# Side-chain substitutions in a minibinder against Cas9

The chemical problem at this site on the bacterial CRISPR-associated endonuclease Cas9 is one of mixed surfaces. Helices rich in nonpolar side chains adjoin a loop with exposed backbone groups, with charged residues nearby, and a three-helix binder of 74 residues must accommodate them all. Structures and binding effects are all computed, and none has been tested experimentally.

Target sequence: MAILLTNGKFYIAHNRTGAVIKVADIEQAQDFYSVERAINQRNRTPGKCAGYYYIDTEKNKAKIKRKSYSDEERKIIYNKSGGRCELCGQRLLFEEMTLDHIVPLSMGGEDSMENLQTACYACNQFKSNILPDDFMDRIIKIFLYQTEKKCSKDMKLKIMHKLVEAL

Starting binder sequence: SEEELKRVITILKLMKKQIKLLSKAVKEGDKEKAEKYKKELENLFEQLIEFFEKLGGNPDPFYLGFESMLNKIL

Folding the sequences together gives this model.
């Protein structure tokens, strides 16, 4: 984990004598180790740090380097779902499953087995990258499955499902 | 109830229409229509979510998807 100061183009670093310099290469950037230390540097040298803000490289890179789960762990989650997407109910091969956080990490969810469910790629992408043209079809699929889980024997709900599919 | 189910169907039909109207207004640069259609769409979405929450469902995936969709339009 590294806490850096950047202006979007350069990074703050120190030369051998301790003078504040700027570098273009992120690998040469000063790691401040904490937000407090980055803020203190900015306060000590406000002219040289003008326009710089701190970033947490683990927060940005961690989207790529999140906890990976073993095939054994993935199989547990897959079997718990009965091999279906928990959002839209689509049957999935094990190779087609994705791990979906029940409570998103961005909303304070834990990166743990208890907070993971099986999802198809399309439903996983719905939460972050859904095209407007695809939105209604996907939300309807999710809505129909989730309501079916709650009221599967309700004949009125089955009629609604048929009417919604005709939209 | 039956009345609530009819309302949900109506909401879904109207949302589909409002997404098209909003997309057109944004593409044409009509900021006044875009704001109007966005507010109407947001109201319809909230009504849909209220129904889903009554069933004990988790609305978070729906909120995330709606926000993602709006970001693509706006």
């Amino acid at each position: 984990m590294a806490i850096l100061l950047t202006n979007g183009k350069f990074y703050i670093a120190h030369n051998r004598t301790g003078a504040v310099i700027k570098v273009a290469d992120i690998e040469q950037a000063q790691d401040f180790y904490s937000v407090e230390r980055a803020i203190n540097q900015r306060n000590r040298t406000p002219g040289k740090c003008a326009g710089y803000y701190y970033i947490d490289t683990e927060k940005n890179k961690a989207k790529i380097k999140r906890k990976s789960y073993s095939d054994e762990e993935r199989k547990i989650i897959y079997n718990k779902s009965g091999g279906r997407c928990e959002l839209c109910g689509q049957r999935l091969l094990f190779e087609e499953m994705t791990l979906d956080h029940i409570v998103p990490l961005s909303m304070g969810g834990e990166d743990s087995m208890e907070n993971l469910q099986t999802a198809c790629y399309a439903c996983n992408q719905f939460k972050s990258n859904i095209l407007p043209d695809d939105f209604m079809d996907r939300i309807i699929k999710i809505f129909l499955y989730q309501t079916e889980k709650k009221c599967s024997k309700d004949m009125k709900l089955k009629i609604m499902h048929k009417l919604v599919e005709a939209l | 109830s039956e009345e609530e189910l009819k309302r949900v169907i109506t909401i879904l039909k109207l949302m589909k229409k409002q997404i098209k109207l909003l997309s057109k207004a944004v593409k044409e640069g009509d900021k006044e229509k875009a704001e109007k259609y966005k507010k109407e769409l947001e109201n319809l979405f909230e009504q849909l979510i209220e129904f889903f929450e009554k069933l004990g469902g988790n609305p978070d995936p729906f909120y995330l998807g709606f926000e993602s969709m709006l970001n693509k339009i706006l």

Each round makes substitutions in the best binder so far, called the reference, and is judged against it.

## Round 1: I19T, L55E, L64N

Binder Ile19 lies against target Phe135 and Met136, Leu55 against Thr147, and Leu64 against Pro104 and Lys127. Making all three polar is expected to hurt binding severely, so the reference stands. The variant cannot be placed reliably on the target. Lost nonpolar coverage may contribute, but no single substitution can be blamed.

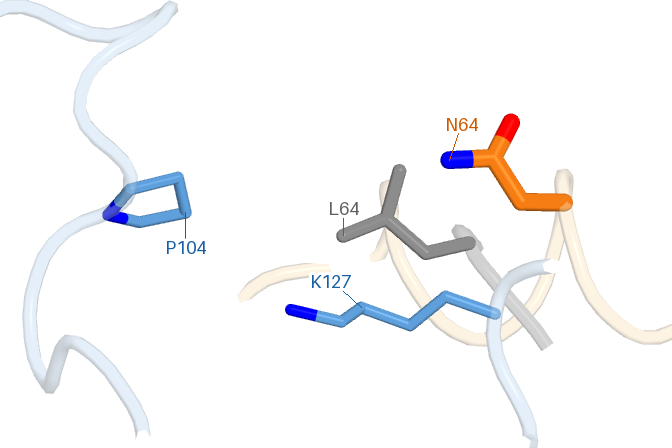
L64N near target Pro104 and Lys127, with the old side chain gray, the new one orange and target residues blue. Each close-up shows one of several predicted models, with close polar atoms joined by dashes; the text goes by what most predictions agree on, which may be fewer bonds.

## Round 2: G56Q, F66G, S68N

Binder Gly56 grazes target Lys150, Phe66 meets Phe135, and Ser68 hydrogen-bonds to the backbone of Ser128, Asn129 and Ile130. These substitutions are expected to hurt greatly and are discarded. No dependable binding geometry emerges. Removing an aromatic ring, loosening helix 3 with glycine and disturbing the serine's bonds are all plausible causes.

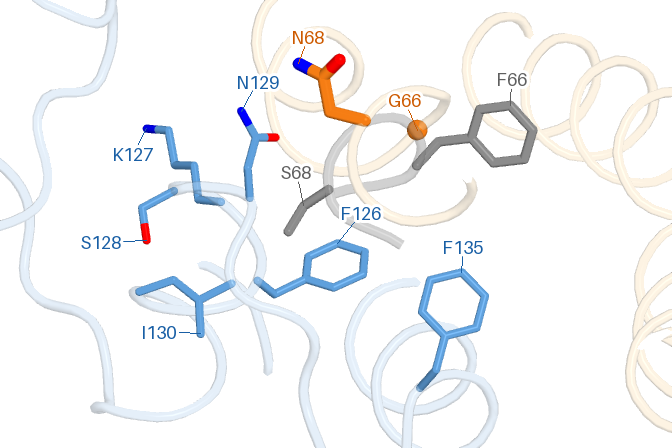
S68N and F66G with the target's Phe126–Ile130 segment and Phe135.

## Round 3: F52R

Phe52, on binder helix 2, covers target Phe143, Gln146 and Thr147. Arginine here is expected to hurt and is not kept. It reaches only Gln146, suggesting that a charged side chain is a poor replacement for nonpolar contact with Phe143.

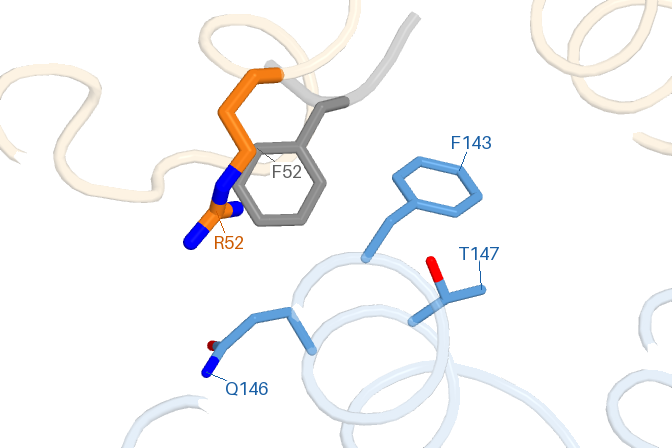
F52R beside target Phe143, Gln146 and Thr147.

## Round 4: L12K, L64T

Leu12, on binder helix 1, sits among target Met136, Ile140 and Val164, while Leu64 touches Pro104 and Lys127. The pair is expected to hurt badly, leaving the reference unchanged. The modeled placement becomes unreliable. Burying lysine's charge among nonpolar residues is the likelier cause, although it is not tested alone.

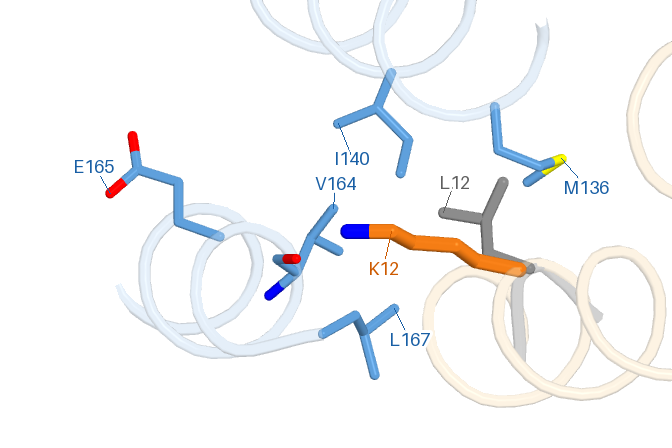
L12K, overlaid on the earlier design's pose, with target Met136, Ile140, Val164, Glu165 and Leu167.

## Round 5: K16R, L48F

Binder Lys16 touches target Met136 and hydrogen-bonds to the Leu167 backbone, and Leu48 contacts Phe143. Together the substitutions are expected to help, and both enter the reference. Arg16 keeps Met136 and trades the backbone bond for a salt bridge with Asp137, while Phe48 reaches Ile139 as well as Phe143. Charge pairing, wider nonpolar coverage or both could account for the gain.

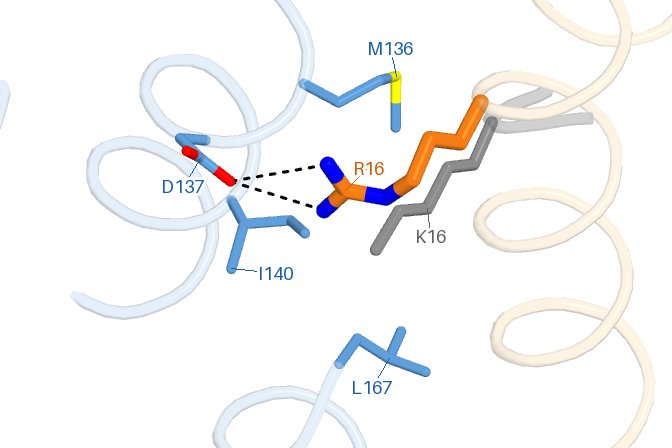
K16R with target Met136, Asp137, Ile140 and Leu167.

## Round 6: G65I, K72N

On binder helix 3, Gly65 only skims target Phe126, Lys127, Ile130 and Phe135. Lys72 hydrogen-bonds to Asn129 and rests against Leu131 and Pro132. This variant is expected to hurt considerably and is dropped. Ile65 meets Ile130, Phe135 and Ile139, and Asn72 bonds to Asn129 and the Ile130 backbone. These reasonable contacts do not explain the decline, though contacts lost by binder Ile19, Phe51 and Leu55 hint at a shifted fit.

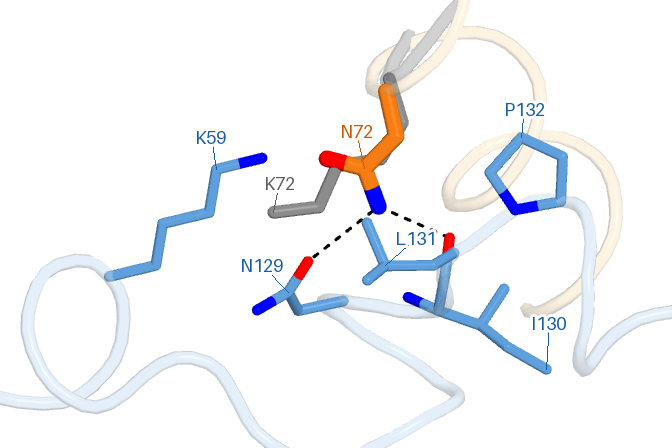
K72N with target Lys59, Asn129, Ile130, Leu131 and Pro132.

## Round 7: I9V, L64D

Binder Ile9 contacts target Leu163 and Leu167, and Leu64 still lies against Pro104 and Lys127. Little change in binding is expected, and the reference is retained. Val9 preserves both leucine contacts, while Asp64 keeps only Lys127. Position 64 apparently need not be hydrophobic.

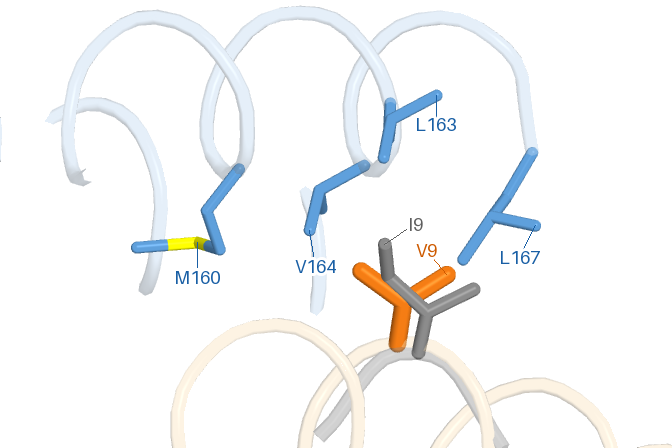
I9V with target Met160, Leu163, Val164 and Leu167.

## Round 8: F52L, D60L, K72N

Binder Phe52 covers target Phe143, Gln146 and Thr147, Asp60 has no stable partner, and Lys72 engages Asn129, Leu131 and Pro132. The combination is expected to help and becomes the reference. Leu52 retains Phe143, Leu60 finds Met107, and Asn72 bonds to Asn129 and the Ile130 backbone while touching Pro132. The added nonpolar contact may matter, but credit cannot be divided. The return of K72N suggests that it was not solely responsible in round 6.

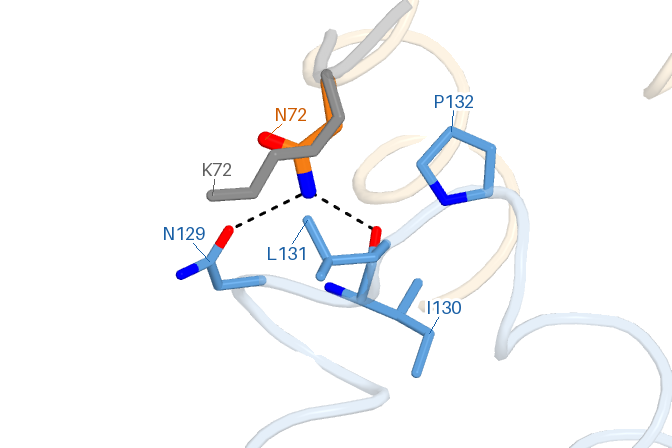
K72N beside target Asn129, Ile130, Leu131 and Pro132.

## Round 9: I9K, F45D

Binder Ile9 now meets target Leu163 and Val164, while Phe45 brushes Phe135 and Ile139. Charges at these positions are expected to hurt, and neither is adopted. Lys9 touches only Leu167, and Asp45 has no lasting target contact. Both replace hydrophobic residues facing nonpolar surface, and losing Phe45 might also weaken the binder's own core.

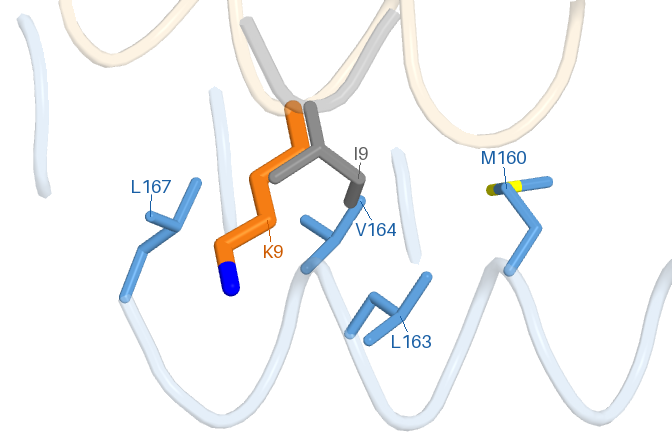
I9K with target Met160, Leu163, Val164 and Leu167.

## Round 10: L5P

Leu5, near the start of binder helix 1, touches target Lys156, Leu157 and Met160. Proline is expected to help and is carried forward. It keeps only Met160, but binder Ile9 gains Leu167 and Leu55 gains Cys151. Proline is often tolerated near a helix's beginning, and its compact ring may let the binder settle better.

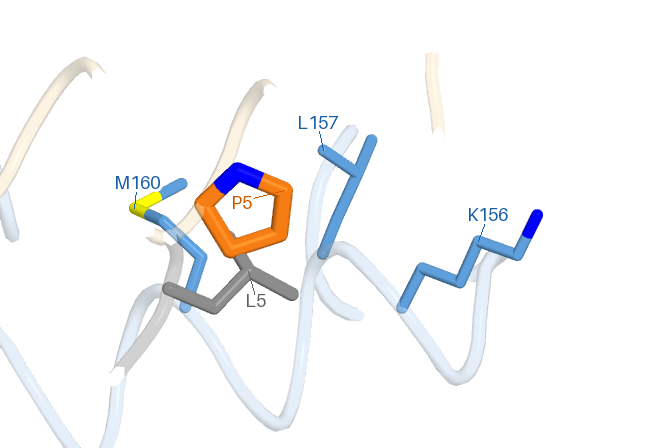
L5P beside target Lys156, Leu157 and Met160.

## Round 11: I19F, S23M, G65T

Binder Ile19 contacts target Pro132, Phe135 and Met136, Ser23 grazes Pro132, and Gly65 remains close to the Phe126–Ile130 segment and Phe135. The trio is expected to hurt markedly and is set aside. Phe19 loses Met136, as does binder Leu12, and Met23 finds no steady partner. Thr65 meets Phe126, Phe135, Arg138 and Ile139. Reduced coverage of Met136 or a hydroxyl in largely nonpolar surroundings could be responsible.

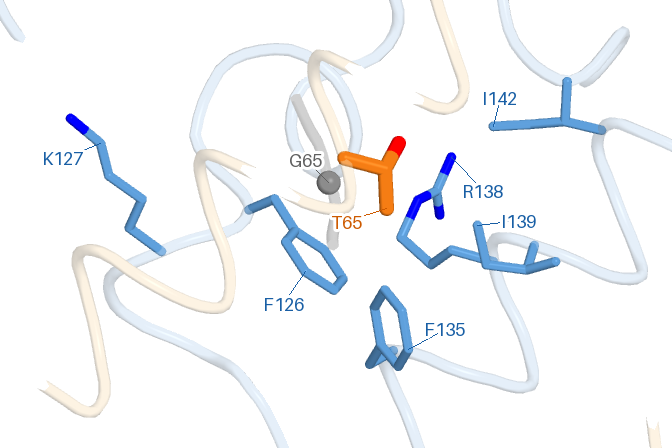
G65T among target Phe126, Lys127, Phe135, Arg138, Ile139 and Ile142.

## Round 12: I9V, I19T, P61V

Binder Ile9 touches target Leu163, Val164 and Leu167, Ile19 touches Pro132, Phe135 and Met136, and Pro61 touches Leu87 and Lys127. The expected effect is roughly neutral, so the reference stays. Val9 loses Val164 and Thr19 retains only glancing contacts, whereas Val61 adds Phe126 and Ile142. Gains may offset losses, and I19T alone seems unlikely to explain round 1.

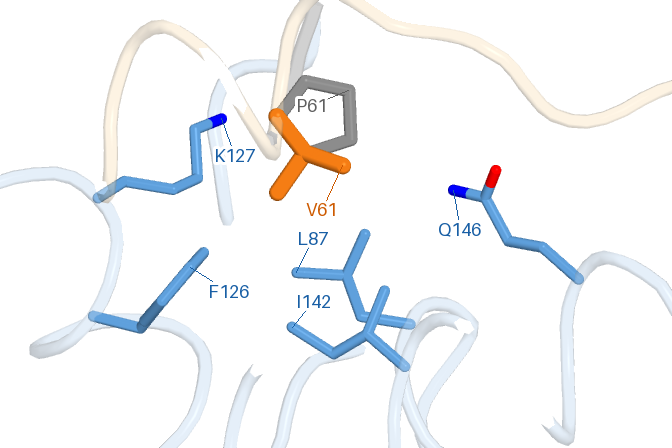
P61V with target Leu87, Phe126, Lys127, Ile142 and Gln146.

## Round 13: L12Y, G65V, L74I

Binder Leu12 lies against target Met136, Val164 and Leu167, Gly65 makes only marginal contacts, and the terminal Leu74 has no consistent partner. The substitutions are expected neither to help nor to hurt appreciably, and are not retained. Tyr12 covers Met136, Ile140 and Leu167, Val65 meets Lys127, Ile130, Phe135 and Ile139, and Ile74 stays unengaged. Position 12 seems to accept an aromatic ring, and branching at 65 is not always costly.

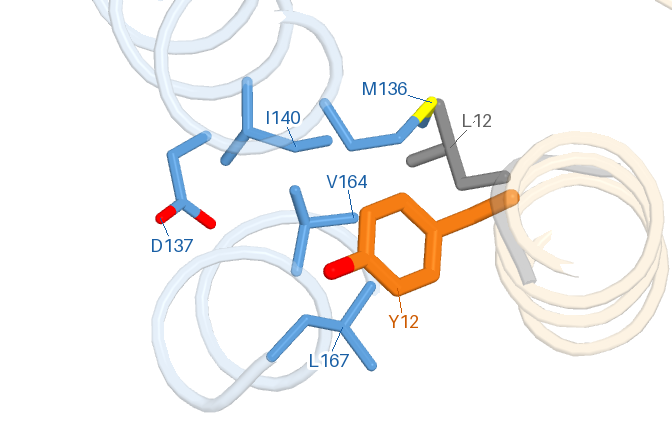
L12Y with target Met136, Asp137, Ile140, Val164 and Leu167.

## Round 14: L64Q, G65M

Binder Leu64 rests on target Pro104 and Lys127, and Gly65 scarcely reaches Phe126, Lys127, Ile130 and Phe135. This pair is expected to help, giving a new reference. Gln64 hydrogen-bonds to Lys127, and Met65 extends among Cys123, Phe126, Lys127, Phe135, Arg138 and Ile142. Flexible methionine may fill this space better than the branched residues do, but its contribution is not separated from glutamine's.

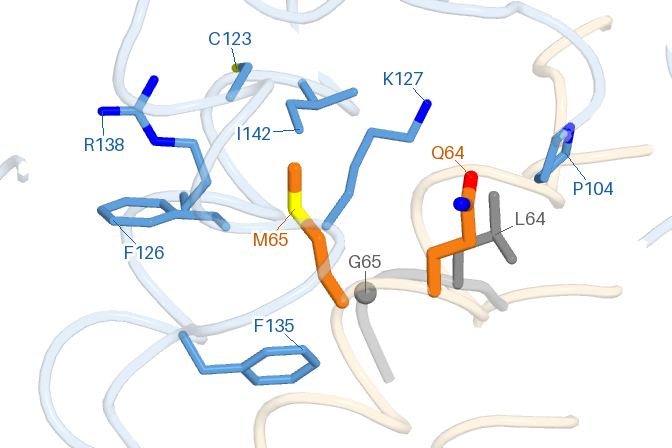
G65M and L64Q with target Pro104, Cys123, Phe126, Lys127, Phe135, Arg138 and Ile142.

## Round 15: I19L

Binder Ile19 contacts target Phe135 and Met136. With leucine, binding is expected to stay about the same, and isoleucine remains. Leu19 keeps Phe135 and exchanges Met136 for Pro132, plausibly an even trade of nonpolar surface.

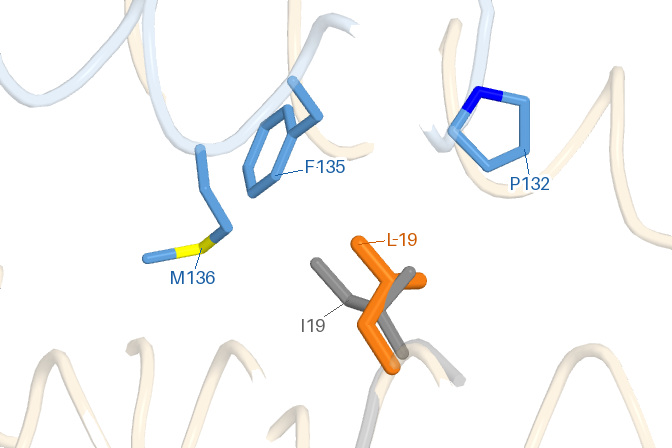
I19L beside target Pro132, Phe135 and Met136.

## Round 16: L12G, K13E, S68I

Binder Leu12 covers target Met136, Ile140, Val164 and Leu167, and Lys13 touches Leu167. Ser68 hydrogen-bonds to the backbone of Phe126 and Ile130. Replacing them is expected to hurt substantially, and the reference holds. Gly12 and Glu13 keep only faint contacts, while Ile68 touches Ile130 without bonding to the loop. An emptied hydrophobic patch and unsatisfied backbone groups probably both contribute.

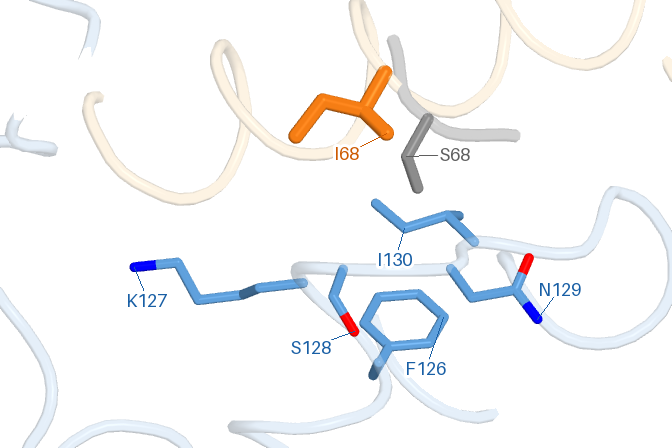
S68I against the target's Phe126–Ile130 segment.

## The final design and what the target favors

The best design is that of round 14, which carries L5P, K16R, L48F, F52L, D60L, L64Q, G65M and K72N. It is predicted to bind far better than the starting design, with a confidently modeled interface.

Final binder sequence: SEEEPKRVITILKLMRKQIKLLSKAVKEGDKEKAEKYKKELENLFEQFIEFLEKLGGNPLPFYQMFESMLNNIL

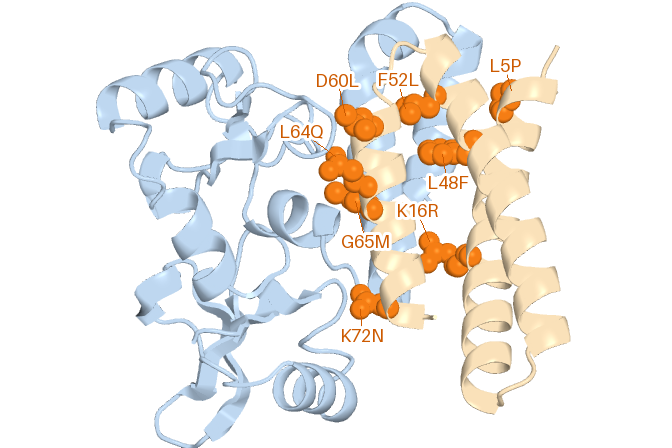
The final complex, with the target pale blue, the binder pale orange and side chains that differ from the start as orange spheres.

The predictions favor nonpolar coverage of the target helices. Binder positions 9 and 12 suit hydrophobic side chains facing target Met136, Ile140, Leu163, Val164 and Leu167, with compact proline at 5 beside Met160. Binder Phe48, Phe51, Leu52, Leu55 and Phe62 surround target Phe143, while Ile19, Met65, Phe66 and Met69 cover Phe135. Leucine at 60 extends the coverage to target Met107.

Polar residues are favored where they have partners: binder Arg16 with target Asp137, Gln64 with Lys127, and Ser68 and Asn72 along the Phe126–Ile130 segment. Positions 19 and 64 allow some variety.

The predictions argue against arginine at 52 and, less directly, against charges at 9, 12 or 45, glycine at 12 or 66, isoleucine or threonine at 65, and replacement of Ser68. Apart from L5P, F52R and I19L, every substitution is tested in combination, so most of these preferences remain inferences.